Designing a nanobody against a carboxypeptidase regulatory-like domain

This site poses a mixed chemical problem: nonpolar side chains lie among charged residues and exposed backbone, so a binder must cover the former without burying polar groups unpaired. The target is a carboxypeptidase regulatory-like domain-containing protein from Rubinisphaera brasiliensis.

Target sequence: MRVSIAAVLTAFSLFLTGCGGGGDTPDLGKVYGKVTIDGNPAASVLVTYTPAAGGRQSIGETGPDGSYQLVYSSDNMGAIIGEHNVTISSIVELDPESADTMNPGSSVPKEYLDVTKTVTVDAGSNEIDLTYP

Starting nanobody: QVQLVESGGGLVQPGGSLRLSCAASGFTSPPIMSSWVRQAPGEGFEWVSSITLLRRIKDGDSAKGRFTTSRDDAKNTLYLQMSNLQPEDTGVYYCATVGLDESGYQQVSWGQGTQVTVSS

All structures and outcomes here come from computation, not from experiment. Residues are numbered sequentially along each chain, without an antibody numbering scheme. Edits always refer to the binder, and each variant is compared with the parent, the best design so far.

1. L53A/A96I/L100I sharply decreases predicted affinity. In the parent, Leu53 of CDR2 rests on target Ile59, Gly60, Glu61 and Val71, whereas alanine only grazes Ile59 and Val71. In CDR3, Ile96 gains target Leu94 and Ile100 gains target Leu46, but the pose shifts and CDR1 loses contacts. Lost nonpolar coverage at position 53 is a plausible cause, although the edits are not separated.

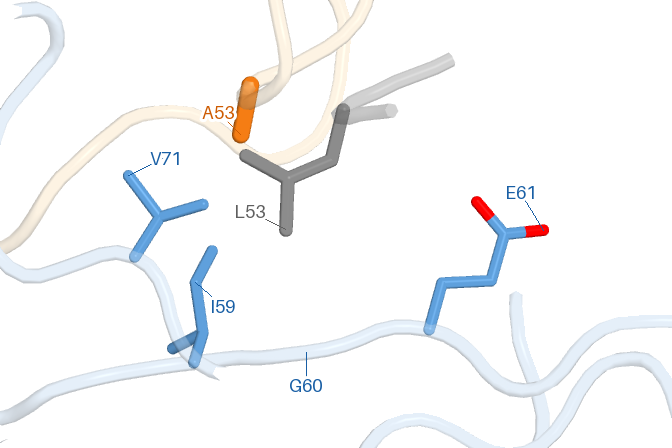
L53A beside target Ile59, Gly60, Glu61 and Val71, with the old side chain gray, the new one orange and target residues blue. Only one of the repeated predictions is pictured each time, with dashes for its possible hydrogen bonds; the text counts only contacts that most of the models share.

2. P30Q/I32H/L53I underperforms in silico. In CDR1, Gln30 trades proline's packing on target Val71 and Ser73 for a hydrogen bond to the target's Ser74 backbone, and His32 keeps target Leu46 but exchanges Ile91 for Ile59. Ile53 misses target Gly60 and Glu61, and binder Arg56 loses its salt bridge to Glu61. Isoleucine branches nearer the backbone than leucine, so shape may matter as well as hydrophobicity.

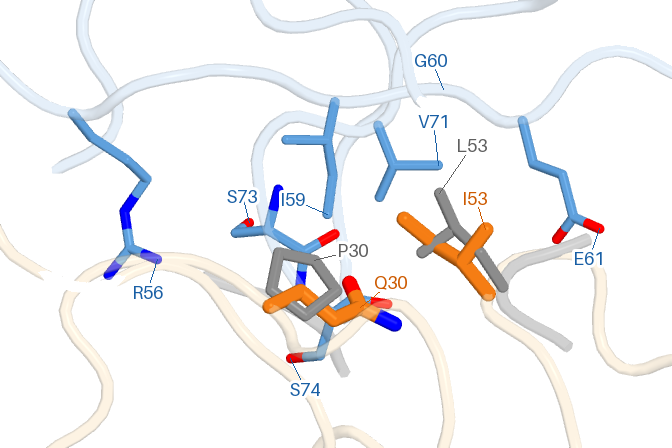
P30Q and L53I near target Ile59, Glu61, Val71, Ser73 and Ser74.

3. T52D is computed to be unfavorable. Thr52 in CDR2 packs against target Glu61 and hydrogen-bonds to it. Aspartate instead brings a negative charge close to that carboxylate, and binder Ile32 also loses target Ile91. Replacing a hydrogen-bond donor with a repelling charge is the likely explanation.

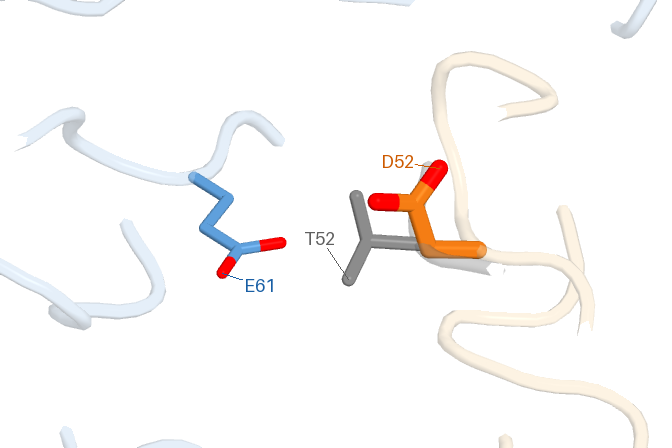
T52D next to target Glu61.

4. With S29N/L53H, predicted affinity decreases steeply. Asn29 in CDR1 hydrogen-bonds to both the side chain and backbone of target Gln57, where serine only brushed target Arg56. His53 retains target Ile59 and Val71 but not Gly60 or Glu61, and binder Thr28 and Pro30 lose their contacts. The new hydrogen bonds apparently cannot offset these losses.

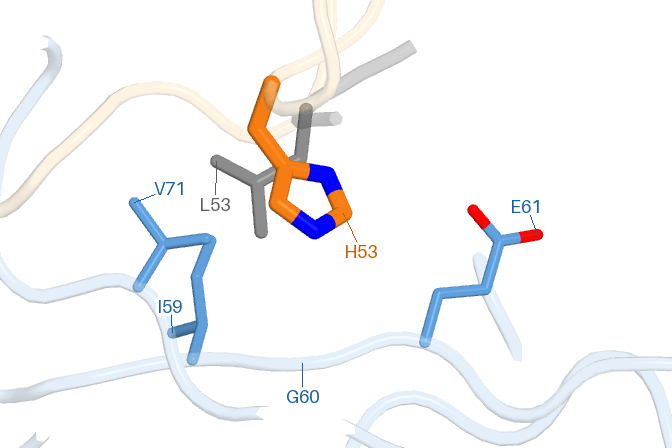
L53H with target Ile59, Gly60, Glu61 and Val71.

5. I32P/M33R is expected to reduce affinity. Ile32 spans the target's nonpolar Leu46 and Ile91, while proline packs on Ile59 instead. Binder Met33 is scarcely engaged, and arginine there forms salt bridges with target Glu61 and Glu93. Yet the pose moves, and binder Thr28 and Pro30 lose their original contacts. Charge pairing may not repay the disturbance of CDR1.

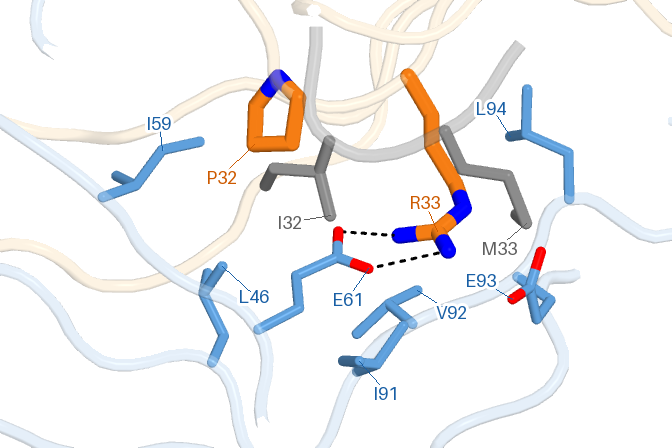
I32P and M33R among target Leu46, Ile59, Glu61, Ile91 and Glu93.

6. P30F/I32M/T52N underperforms the parent in silico. The bulky Phe30 lies on target Ser74 rather than Val71 and Ser73, and Met32 swaps target Ile91 for Ile59 while keeping Leu46. Asn52 has no consistent partner here, and the salt bridge from binder Arg56 to target Glu61 disappears. Any of these changes could contribute.

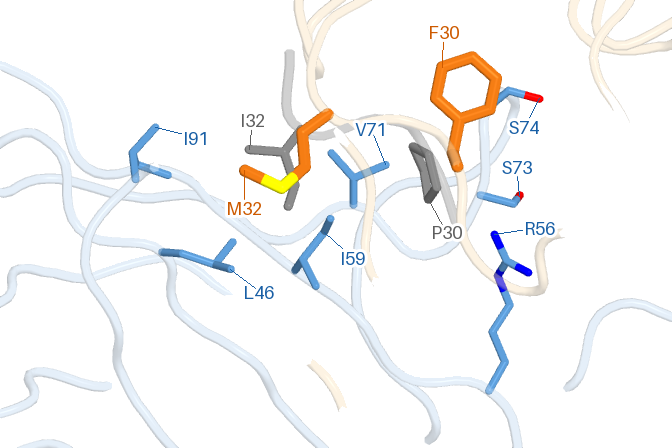
P30F and I32M near target Leu46, Ile59, Val71, Ser73, Ser74 and Ile91.

7. Predicted affinity decreases with L100F. Leu100 in CDR3 only skims target Leu46, Thr48, Gln57 and Ile59, whereas phenylalanine packs on Leu46 and Ile59. An aromatic ring should suit these nonpolar partners, so the contacts do not explain the result. The pose shifts, perhaps to accommodate the ring.

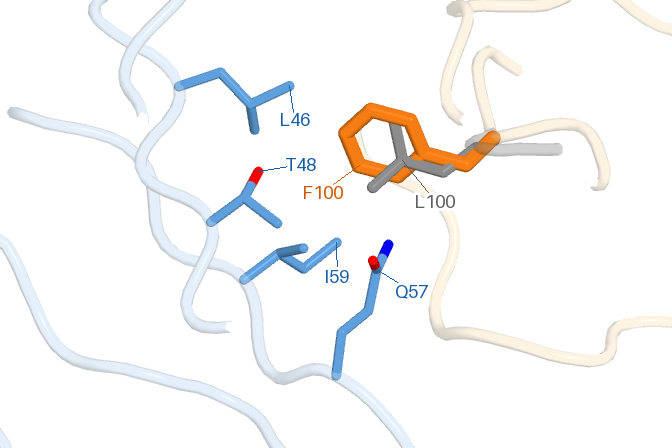
L100F facing target Leu46, Thr48, Gln57 and Ile59.

8. Q106A is computed to be strongly unfavorable. Gln106 in CDR3 packs on target Leu46, Ile91 and Val92 while hydrogen-bonding to the backbone of Ser90 and Val92. Alanine has neither the reach nor the amide, and the complex can no longer be modelled with confidence. This isolated edit suggests that the glutamine anchors the interface.

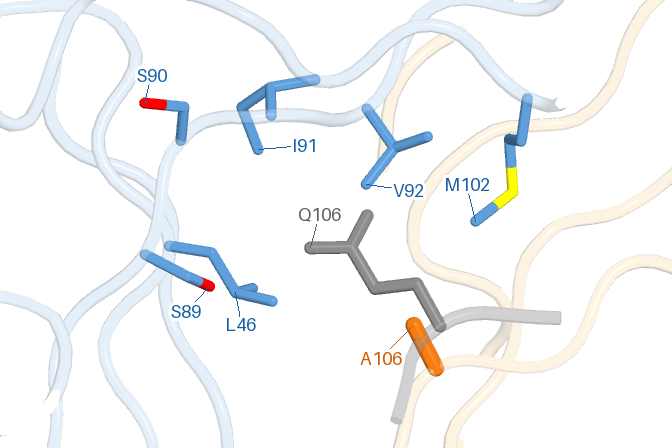
Q106A opposite target Leu46, Ser90, Ile91 and Val92.

9. L53H/L100P is expected to reduce affinity greatly. His53 contacts target Ile59 and Glu61 but leaves Gly60 and Val71, while Pro100 turns leucine's glancing contacts into packing on target Thr48 and Ile59. The pose shifts, moving CDR1 toward target Gln57 and Ile59. Every replacement of Leu53 so far accompanies a decline, though always alongside other edits.

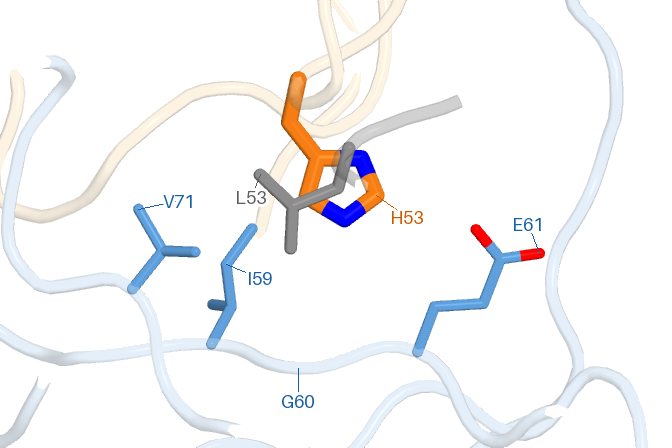
L53H against target Ile59, Gly60, Glu61 and Val71.

10. P30V/T52N leaves predicted affinity essentially unchanged. Valine, compact and nonpolar like proline, preserves the packing on target Val71 and Ser73. Asn52 now reproduces threonine's hydrogen bond and packing with target Glu61, unlike in variant 6, so its behavior seems to depend on its neighbors. Binder Arg56 loses its salt bridge without evident net cost, and the parent stays.

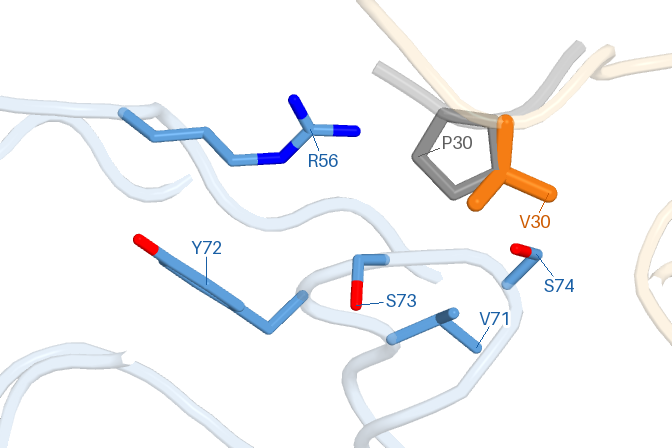
P30V beside target Val71, Tyr72, Ser73 and Ser74.

11. T28Y performs about as well as the parent in silico and is not kept. The backbone of Thr28 in CDR1 hydrogen-bonds to target Arg56, which Tyr28 hardly contacts. Elsewhere, binder Pro30 gains target Ile59, binder Met33 gains target Glu93, and binder Arg56 bonds to the target's Thr62 backbone. These gains may balance the loss.

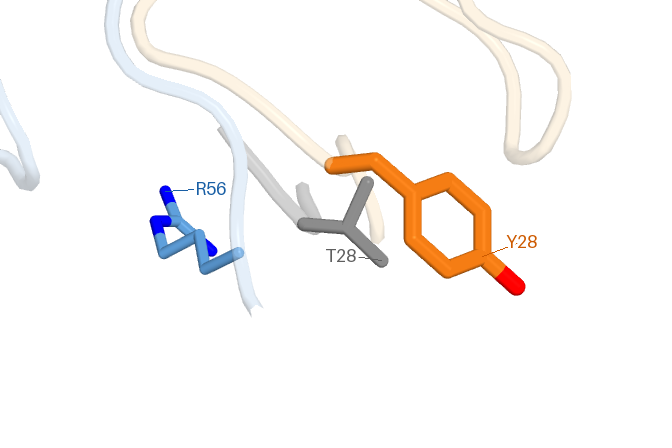
T28Y near target Arg56.

12. L54R/Q106H is computed to be highly unfavorable. Arg54 in CDR2 engages target Glu61 and Gly63, including backbone hydrogen bonds with Glu61, where leucine sat loosely. His106 packs on target Val92 and Met102 but gives up Leu46, Ile91 and the backbone bonds to Ser90 and Val92. Variant 8 makes the loss of glutamine the likelier cause.

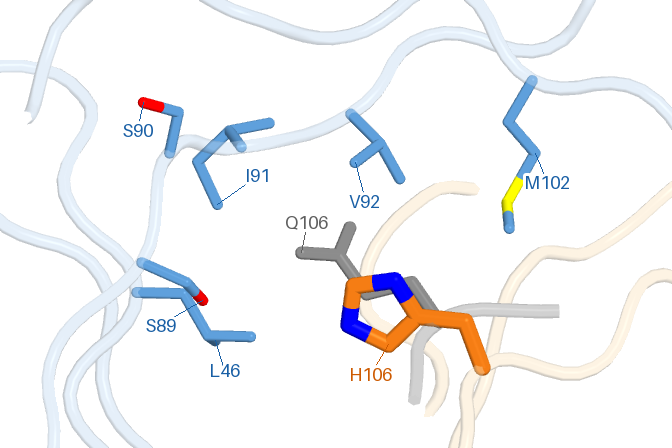
Q106H with target Leu46, Ser90, Ile91, Val92 and Met102.

13. L54A increases predicted affinity and becomes the parent. Leu54 makes only marginal contact with target Glu61, Gln69, Val71 and Met77. Ala54 packs on Glu61 and hydrogen-bonds to it through the binder's backbone, while binder Pro30 gains target Ile59. Removing poorly used bulk probably lets the loop settle closer. Arg54 also made a backbone bond, so smallness is not required for that contact.

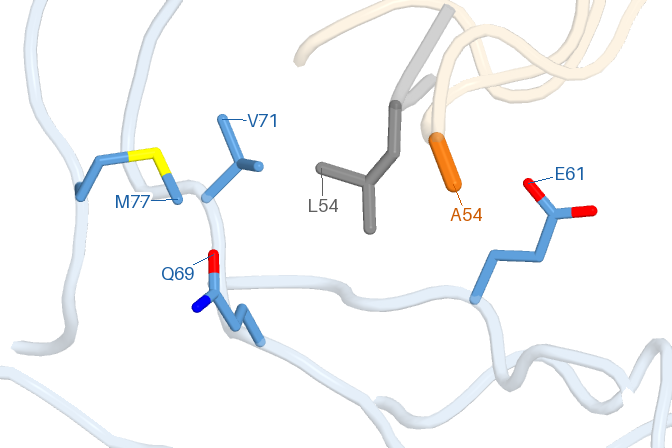
L54A near target Glu61, Gln69, Val71 and Met77.

14. S29T/V98T outperforms the parent in silico, and both edits are carried forward. Thr29 adds a methyl group and lightly touches target Gln57 and Ile59 as well as Arg56, the only residue serine approached. In CDR3, Thr98 sits more loosely on target Val92 than valine did. These modest changes do not clearly account for the gain.

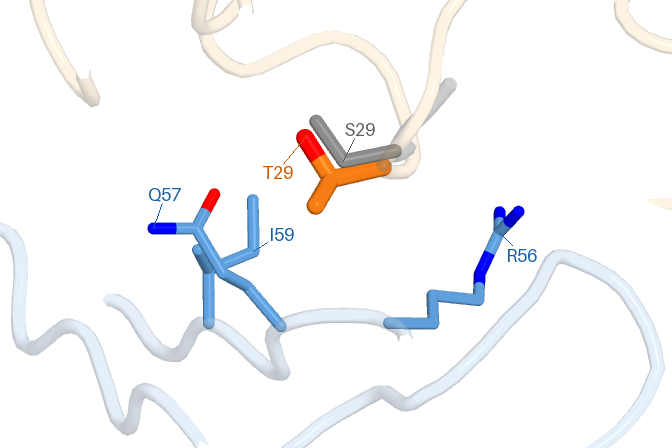
S29T alongside target Arg56, Gln57 and Ile59.

15. M33V/S103G/V108L is expected to enhance affinity, giving a new parent. In CDR3, Leu108 keeps valine's contact with target Met102 and extends to Leu94. Val33 gives up methionine's packing on target Glu93, and position 103 has no stable contact before or after. Framework Asn76 gains a hydrogen bond to target Ser74. Wider nonpolar coverage by Leu108 is a reasonable explanation, but no variant isolates it.

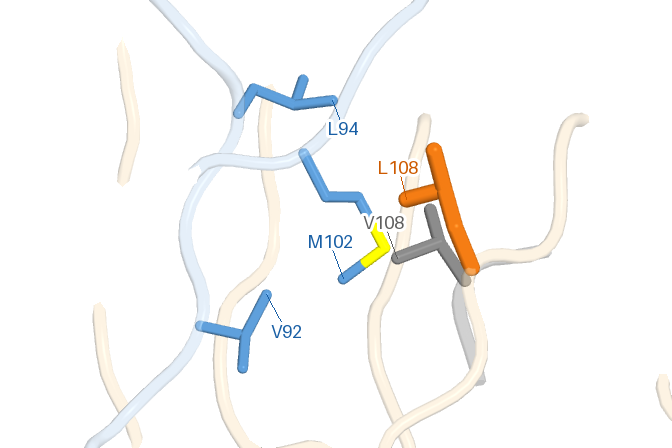
V108L beside target Val92, Leu94 and Met102.

16. V33Y is computed to be roughly neutral and is not retained. Valine just brushes target Ile91, Val92 and Glu93, while tyrosine packs on Glu93 and Leu94 and hydrogen-bonds to the Leu94 backbone. However, binder Val37, Phe45 and Asp73 lose contacts with target Ala99, Asp100 and Ser74, respectively. The local gain appears to be offset in the framework.

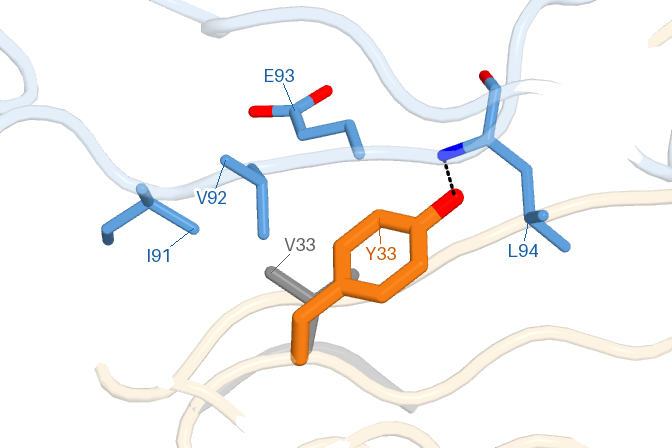
V33Y with target Ile91, Val92, Glu93 and Leu94, the old binder overlaid on the new pose.

The best design overall is variant 15, which carries S29T/M33V/L54A/V98T/S103G/V108L. It far outperforms the starting nanobody in silico, and its interface is modelled with confidence.

Final nanobody: QVQLVESGGGLVQPGGSLRLSCAASGFTTPPIVSSWVRQAPGEGFEWVSSITLARRIKDGDSAKGRFTTSRDDAKNTLYLQMSNLQPEDTGVYYCATTGLDEGGYQQLSWGQGTQVTVSS

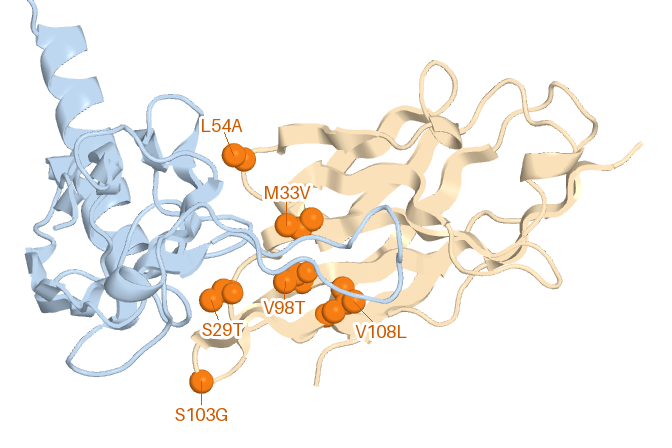
The whole final complex, with the target pale blue, the binder pale orange and the side chains that differ from the start shown as orange spheres.

The predictions favor glutamine at binder position 106, where it packs on target Leu46 and Val92 and pairs with the target's backbone. Around target Glu61, they favor a neutral hydrogen-bond donor at binder position 52, leucine at 53 to cover target Ile59 and Gly60, and alanine over leucine at 54. CDR1 appears best served by compact proline or valine at 30, facing target Val71 and Ser73, and isoleucine at 32, facing target Leu46 and Ile91. Leucine at binder position 108 plausibly suits target Leu94 and Met102, while framework residues cover target Pro96, Ala99 and Asp100, and binder Lys58 pairs with target Glu93.

The same predictions argue against a negative charge at binder position 52, phenylalanine at 100, and replacing Gln106 or, less certainly, Leu53. Added hydrogen bonds and salt bridges bring no computed benefit in the variants that also give up established packing.